# Shaping a minibinder for a STAS/SEC14 domain protein

The target is a STAS/SEC14 domain-containing protein from Flavobacteriaceae, possibly a single domain of it. Its binding site is largely helical, a hydrophobic surface bordered by acidic side chains and loops.

Target sequence: MIHSLTNNLLAVHELDIGVFRFYPNLVISEIKEGTVVTFEKALPLFSIGMEYYDMDTSLVYISDRKNSYSIDPTLHMEAKEIFSNLIGYGVVAYNEMSRKIAALEQKFVACPMGVFNSLDEAKIWAQDLLK

Starting minibinder, 74 residues: MSEEELEEEEEKGREKRLRKRLRKLLKQYEGLSEEQIERVIEKFIEKKKKSKNTNPDGVADLLMEIIEKVLESD

Computed backbone of the complex, before any changes:
């Protein structure tokens, strides 16, 4: 089943840290291998997100973790301050180590979080949240 | 109220919300003082208004450039 959330791609942004696909209520990220994501490195992403999503737009973010990267876990709290409209944080993990890392991040994520084996599963979950 | 007056009021509201959001964002940037944050916001809003470029990548580059210049001048 084709998921309605990804029928209208707004843009693809290739940033220093990775590739970000923007849809009306969803962002899907693919971070580059070996990246250390800090607030300063994420600032362009936050700026771009503010152009697409006002505070009235419910938003889900999905991290498609095809590559290994690290993130300062406090970034989740900082992101929620700017995007209080974030209602879901999904992770697509392709191995057990990635799933364990996502579980540790959950302590810092201030909205519903899910960990999935595939992007399709994550999209279905996001669709249910946005209903 | 005319269509032009309604559009102007809506634009003022959008700008006010943008300033608020930018302030939240920039307060998290280590190394910027409160005075520097306000200077970044004012320069960004001014240049964004004069620019007809609505490309989010260009807007992000502009913000980063302004931050760098404010930090260098102080």
């Amino acid at each position: 089943m084709i998921h309605s959330l990804t029928n209208n791609l707004l843009a693809v942004h290739e940033l220093d840290i990775g590739v970000f696909r923007f849809y009306p209520n969803l962002v899907i990220s693919e971070i580059k291998e070996g990246t250390v994501v800090t607030f300063e490195k994420a600032l362009p992403l936050f700026s771009i997100g503010m152009e697409y999503y006002d505070m009235d737009t419910s938003l889900v973010y999905i991290s498609d973790r095809k590559n290994s990267y690290s993130i300062d876990p406090t970034l989740h709290m900082e992101a929620k301050e700017i995007f209080s409209n974030l209602i879901g944080y999904g992770v697509v993990a392709y191995n057990e180590m990635s799933r364990k890392i996502a579980a540790l991040e959950q302590k810092f994520v201030a909205c519903p979080m899910g960990v999935f084996n595939s992007l399709d599963e994550a999209k279905i979950w996001a669709q249910d949240l946005l209903k | 109220m005319s269509e032009e007056e309604l559009e102007e009021e809506e634009e003022k509201g959008r700008e006010k919300r943008l300033r608020k959001r930018l302030r939240k964002l920039l307060k998290q940037y280590e190394g910027l003082s409160e005075e520097q944050i306000e200077r970044v916001i004012e320069k960004f809003i001014e240049k964004k208004k004069k620019s007809k470029n609505t490309n989010p990548d260009g807007v992000a580059d502009l913000l980063m450039e302004i931050i760098e210049k404010v930090l260098e001048s102080d």

The binder meets this site mainly through helices 1 and 3. Each candidate adds substitutions to the template, the best design so far, and is compared with it. All structures and changes in binding are computed predictions, not measurements.

## Candidate 1: R21E/Y29D

Binder Arg21, in helix 1, lies against target Met50, Met55 and Phe83 and hydrogen-bonds to the backbone of Tyr53 and Ile82. Binder Tyr29, in a loop, contacts target Phe39, Glu40 and Leu43. If R21E/Y29D goes ahead, the template is predicted to remain by far the better binder. No reliable pose emerges; the acidic site may repel the new carboxylates.

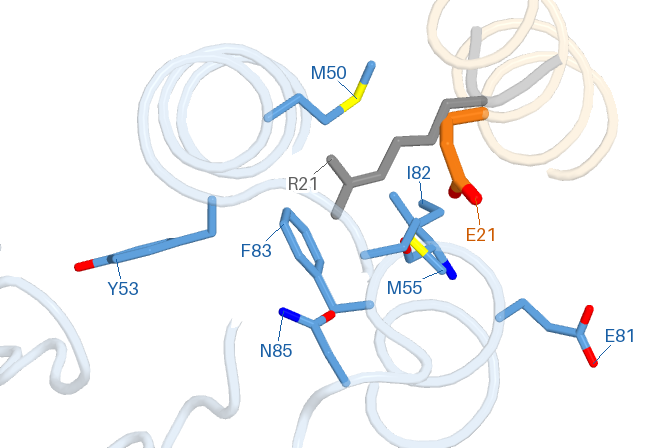
R21E overlaid on the template's pose near target Met50, Tyr53 and Ile82, with the old side chain gray, the new one orange and target residues blue. Throughout, dashed lines are the polar contacts of just the one model drawn; a bond that most other predictions lack is treated as absent in the text.

## Candidate 2: E7T/R21Q

Binder Glu7, in helix 1, has no steady target contact, while Arg21 reaches the target's backbone. The modelled interface after E7T/R21Q is plausibly as stable as before, and the template stays. Gln21 contacts target Met50, Met55 and Ile82 and keeps the Ile82 hydrogen bond. That bond may suffice, helped by new salt bridges from binder Arg17 to target Asp54 and Asp56.

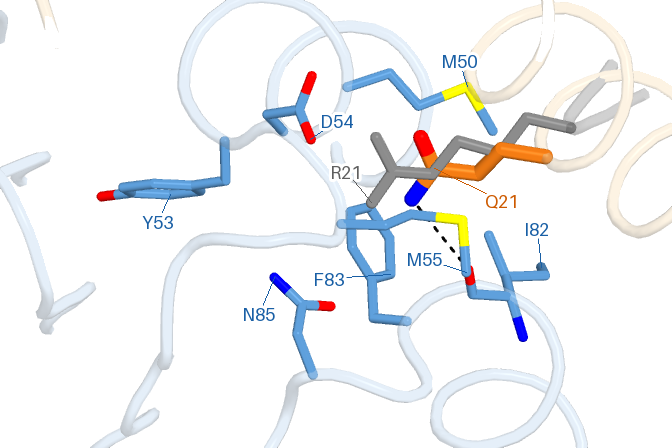
R21Q beside target Met50, Met55 and Ile82.

## Candidate 3: R21E/P56V

Binder Arg21 changes along with Pro56, which sits in helix 3 against target His13, Ile48, Glu51 and Tyr52. This candidate is predicted to bind far more weakly than the template. It cannot be placed with confidence. The likely cause is Glu21, shared with candidate 1, whose carboxylate cannot donate hydrogen bonds to backbone carbonyls.

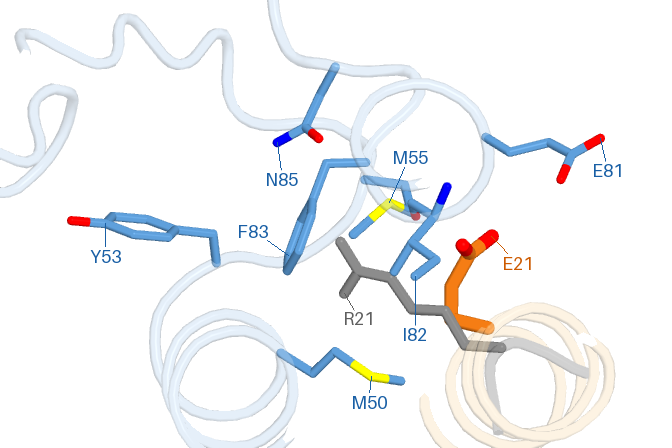
R21E near target Tyr53, Ile82 and Phe83.

## Candidate 4: L25M

Binder Leu25, in helix 1, nestles among target Phe39, Leu43, Phe46 and Ile82. With L25M, the template is expected to be roughly matched as a binder, and it is retained. Met25 keeps those neighbors and adds target Met50, so this patch seems to accept either hydrophobic side chain.

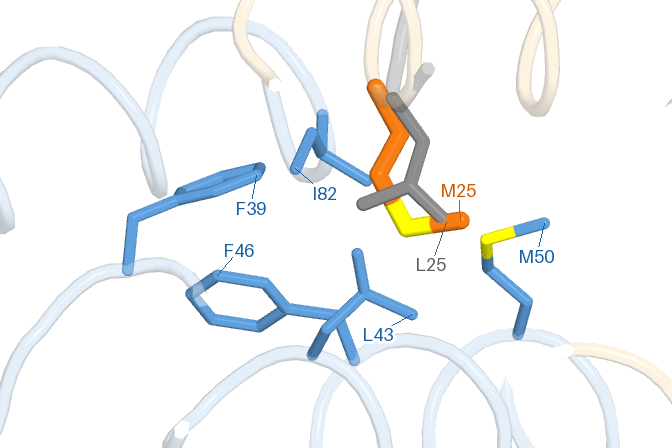
L25M among target Phe39, Leu43, Phe46, Met50 and Ile82.

## Candidate 5: D57G

Binder Asp57, in helix 3, rests against target His13 and hydrogen-bonds to it. The modelled interface after D57G is plausibly more stable, and this becomes the template. Gly57 only grazes target His13 and Ile48, so contacts do not explain the gain. Shedding a negative charge near an acidic surface may outweigh the lost bond.

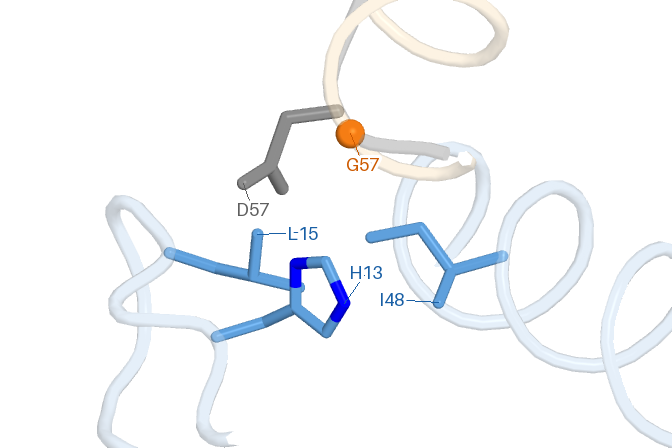
D57G near target His13, Leu15 and Ile48.

## Candidate 6: R21M

Here binder Arg21, with its nonpolar contacts and bonds to the target's backbone, changes alone. The candidate is predicted to bind far more weakly than the template. No dependable pose is found, suggesting that a long hydrophobic chain cannot stand in for arginine's polar tip.

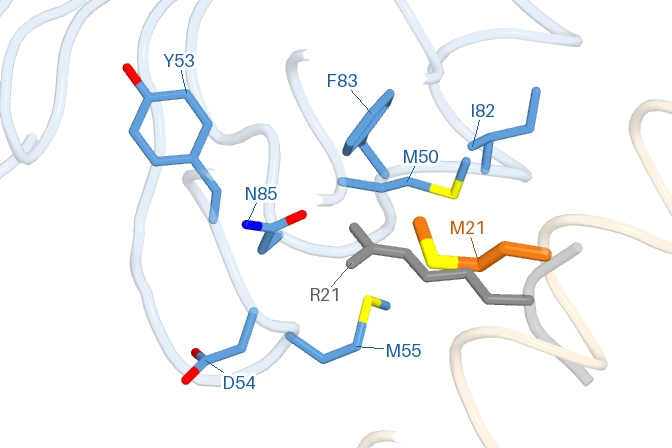
R21M near target Met50, Tyr53 and Ile82.

## Candidate 7: K20I/Q28K

In binder helix 1, Lys20 has no lasting target contact, and Gln28 leans on target Phe39 and Glu78. If both substitutions go ahead, the template is expected to remain the better binder. Lys28 keeps those neighbors and Ile20 stays off the target. Binder Arg17 gains a salt bridge to target Asp54, while binder Tyr29 loses target Phe39. Neither substitution can be blamed individually.

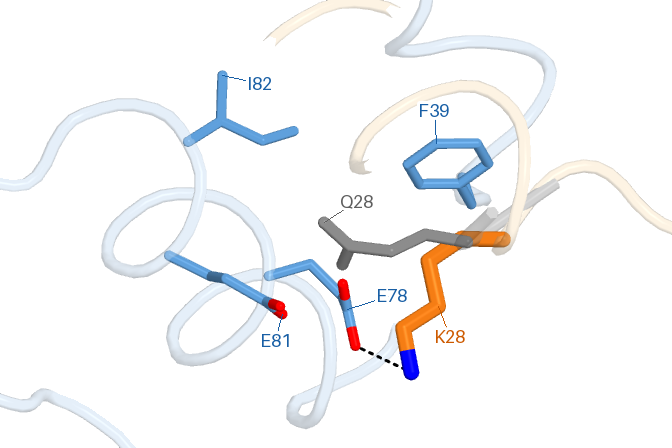
Q28K beside target Phe39, Glu78 and Glu81.

## Candidate 8: P56Y/G57K

Binder Pro56 contacts target Ile48, Glu51 and Tyr52, while Gly57 hardly reaches the target. The computed interface after P56Y/G57K is about as stable as before, so the template stays. Tyr56 keeps proline's partners, and Lys57 meets target His13 and Leu15. Binder Leu63 gains target Leu43 as binder Val59 loses target Glu51. This edge apparently has room for larger residues without rewarding them.

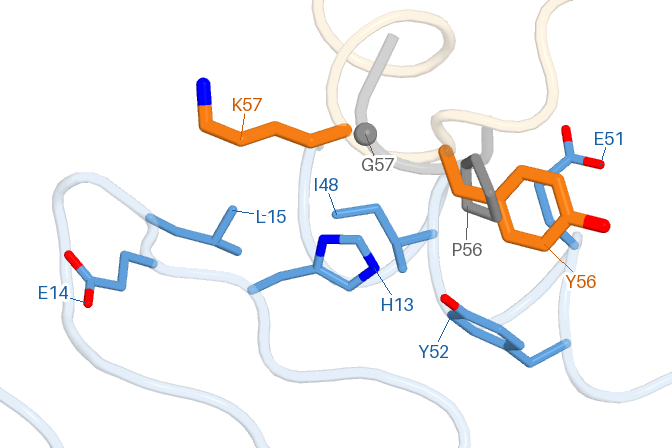
P56Y/G57K beside target His13, Leu15, Ile48, Glu51 and Tyr52.

## Candidate 9: R17K/R21M/K50A

Binder Arg21 changes together with Arg17 in helix 1 and Lys50 in helix 2, two residues without steady target contacts. Predicted binding is far weaker than the template's. Lys17 forms a salt bridge with target Asp56, and Met21 contacts target Met50, Asp54, Met55 and Phe83. These contacts apparently cannot replace the missing backbone hydrogen bonds.

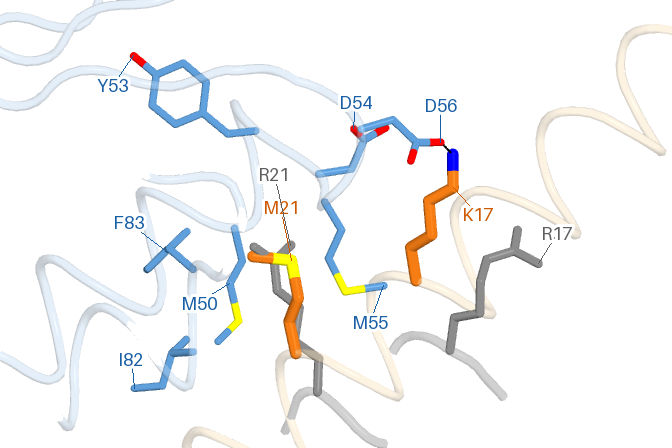
R17K/R21M near target Met50, Asp54, Met55 and Asp56.

## Candidate 10: R21M/Q28K

Binder Arg21 bonds to the target's backbone, and Gln28 touches target Phe39 and Glu78. Against R21M/Q28K, the template is predicted to be much the better binder. Lys28 gains a salt bridge to target Glu81, but Met21 offers only nonpolar contact, and binder Tyr29 leaves target Phe39 and Glu40. Given candidate 6, R21M is the probable cause.

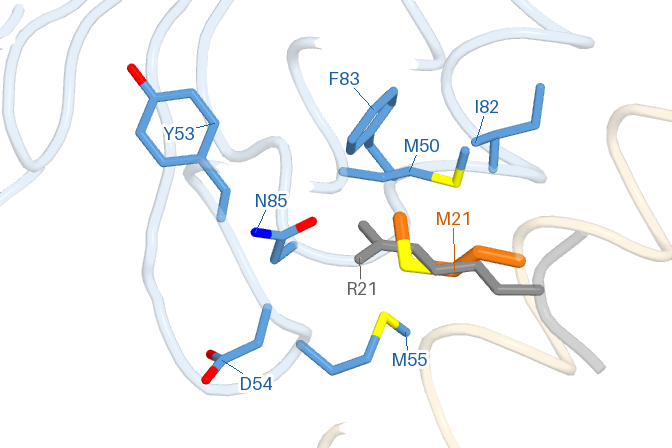
R21M beside target Met50, Ile82 and Phe83.

## Candidate 11: L25M/Y29V/R39E

Binder Leu25 and Tyr29 share target Phe39 and Leu43, while binder Arg39, in helix 2, has no steady partner on the target. The modelled interface after L25M/Y29V/R39E is plausibly more stable, and all three substitutions enter the template.

Met25 trades target Phe39 for Met50, and Val29 touches only target Leu43. Binder Leu18 now reaches target Met50, and binder Arg17 contacts target Met55 and forms a salt bridge with Asp54. Helix 1 may be seated better. L25M alone was neutral on an earlier template, so the gain probably needs at least one of its companions.

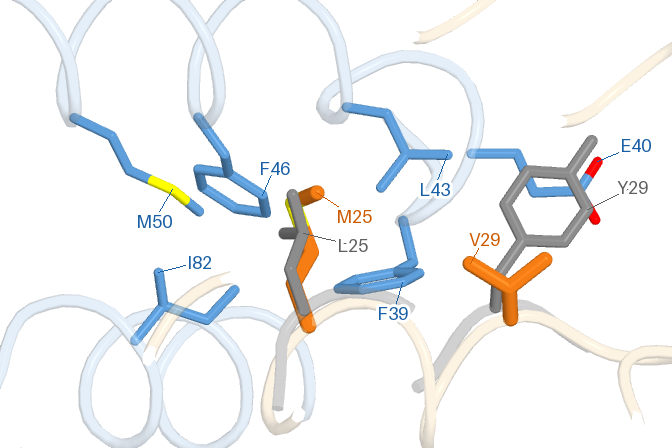
L25M/Y29V near target Phe39, Leu43, Phe46 and Met50.

## Candidate 12: R17Q/V29R

Binder Arg17 pairs with target Asp54 and lies along Met55, while binder Val29 touches target Leu43. This candidate is computed to bind more weakly than the template. Arg29 contacts target Phe39 and Leu43 and forms a salt bridge with Glu40. However, Gln17 merely brushes target Met55, and binder Leu18 loses target Met50. These losses plausibly outweigh the new bridge.

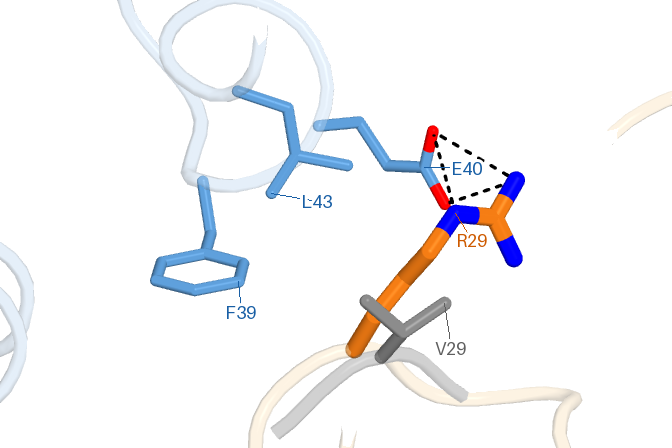
V29R beside target Phe39, Glu40 and Leu43.

## Candidate 13: E9G

Binder Glu9, in helix 1, makes no persistent target contact. If E9G goes ahead, the template is predicted to be about matched, so it stays. Gly9 is also off the interface, which probably explains the indifference.

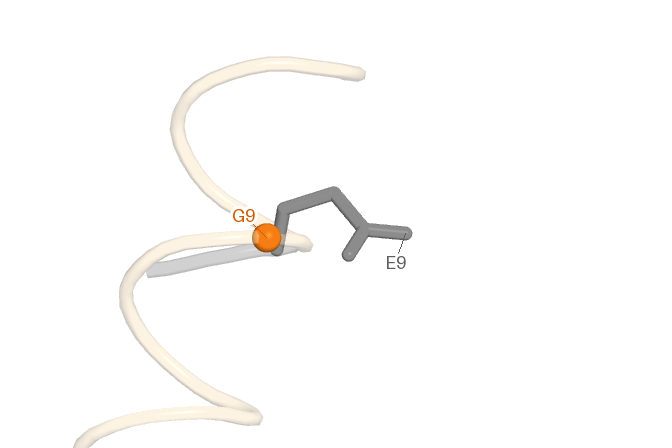
E9G, with no target residue close enough to draw.

## Candidate 14: R14V/L22Q/E30R

In binder helix 1, Arg14 skims target Asp54 and Leu22 presses on target Met50; the binder's loop residue Glu30 skims target Glu40. The modelled interface after these substitutions is far less stable. Val14 has no steady contact, Gln22 and Arg30 scarcely reach the target, and binder Arg17 loses its salt bridge and its contact with target Met55. A polar amide probably suits target Met50 poorly, though L22Q is not tested alone.

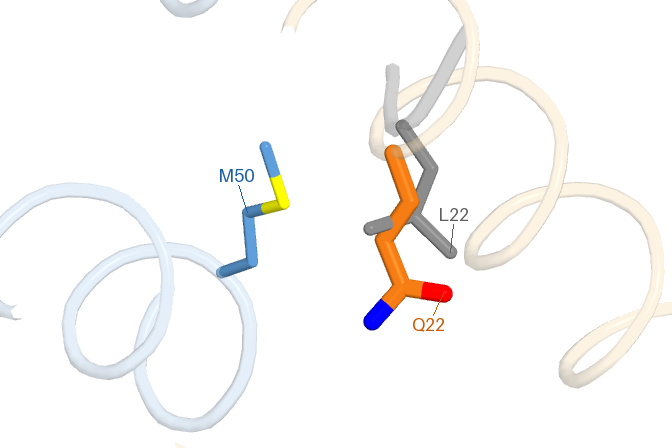
L22Q beside target Met50.

## Candidate 15: Q28L/F44Y

Binder Gln28 contacts target Phe39 and Glu78, while Phe44, in binder helix 2, has no steady target contact. This candidate is expected to bind far more weakly than the template. Leu28 keeps the same neighbors, and Tyr44 adds a hydrogen bond to target Glu51, so the contacts leave the large loss unexplained.

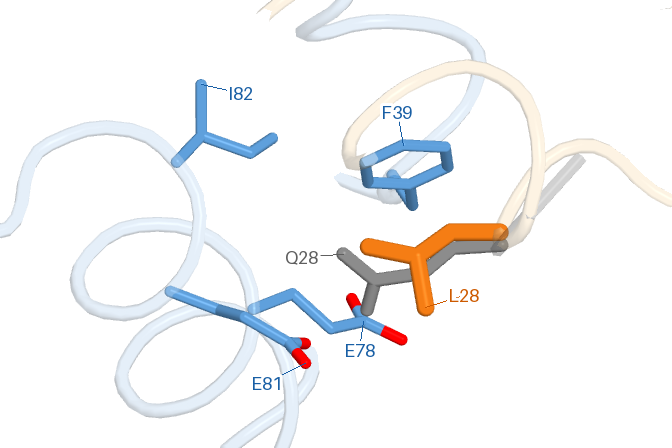
Q28L beside target Phe39, Glu78 and Glu81.

## Candidate 16: R21K

Binder Arg21 still contacts target Met50, Met55 and Phe83 and bonds to the backbone of Tyr53 and Ile82. If R21K goes ahead, the template remains by far the better predicted binder. Lys21 keeps only target Met50 and the Tyr53 bond, so positive charge seems insufficient. The bond to target Ile82 may matter most: among the replacements, only the tolerated glutamine retains it.

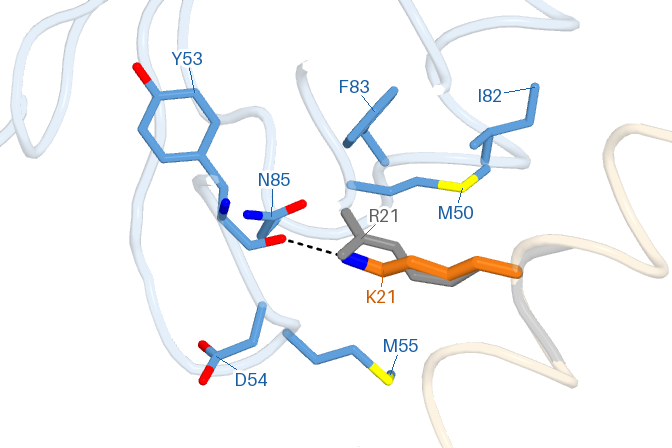
R21K near target Met50, Tyr53 and Ile82.

## Candidate 17: Q28K/V59L

Binder Gln28 lies against target Phe39 and Glu78, and Val59, in binder helix 3, against target Glu51. The modelled interface after Q28K/V59L is plausibly more stable, and this becomes the template. Both residues keep their partners, and Lys28 adds a salt bridge to target Glu81. That pairing and leucine's greater bulk may both help, but their effects are not separated, and Q28K also appears in candidates that fare worse.

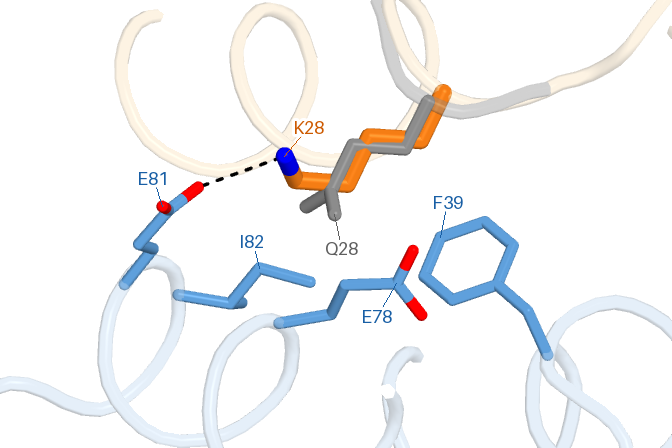
Q28K beside target Phe39, Glu78 and Glu81.

## What this target wants from a binder

Candidate 17 is the best design overall, carrying L25M/Q28K/Y29V/R39E/D57G/V59L. It is predicted to bind far better than the starting design, with a confidently modelled interface.

Final sequence: MSEEELEEEEEKGREKRLRKRLRKMLKKVEGLSEEQIEEVIEKFIEKKKKSKNTNPGGLADLLMEIIEKVLESD

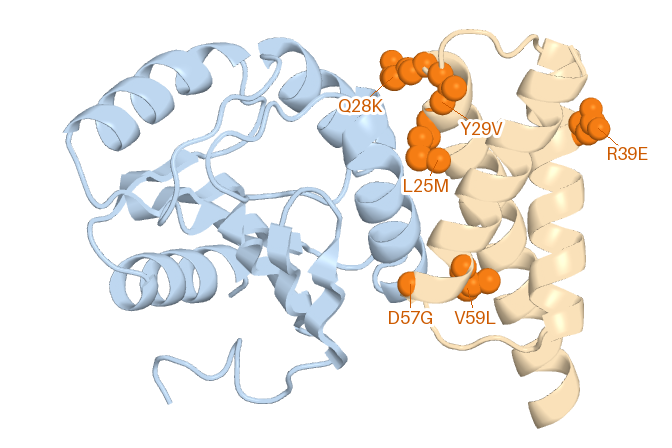
The final complex, with the target pale blue, the binder pale orange and side chains that differ from the start as orange spheres.

The predictions favor arginine at binder position 21, lying against target Met50, Met55 and Phe83 while donating hydrogen bonds to the backbone of Tyr53 and Ile82. Around it, they favor hydrophobic binder residues: Leu18, Leu22, Met25 and Val29 over target Leu43, Phe46, Met50 and Ile82, and Pro56, Leu59, Ala60 and Met64 along the stretch from target Leu43 to Tyr52. At the acidic rim, the favored design pairs binder Arg17, Lys28 and Lys48 with target Asp54, Glu81 and Glu51, respectively, and has glycine in place of aspartate at binder position 57.

The predictions disfavor methionine and lysine at binder position 21. Binder Glu21, Gln17, Gln22, Leu28 and Tyr44 are also suspect, although each appears only alongside other substitutions. An added contact does not by itself improve predicted binding, especially when the bond to the backbone of target Ile82 is lost.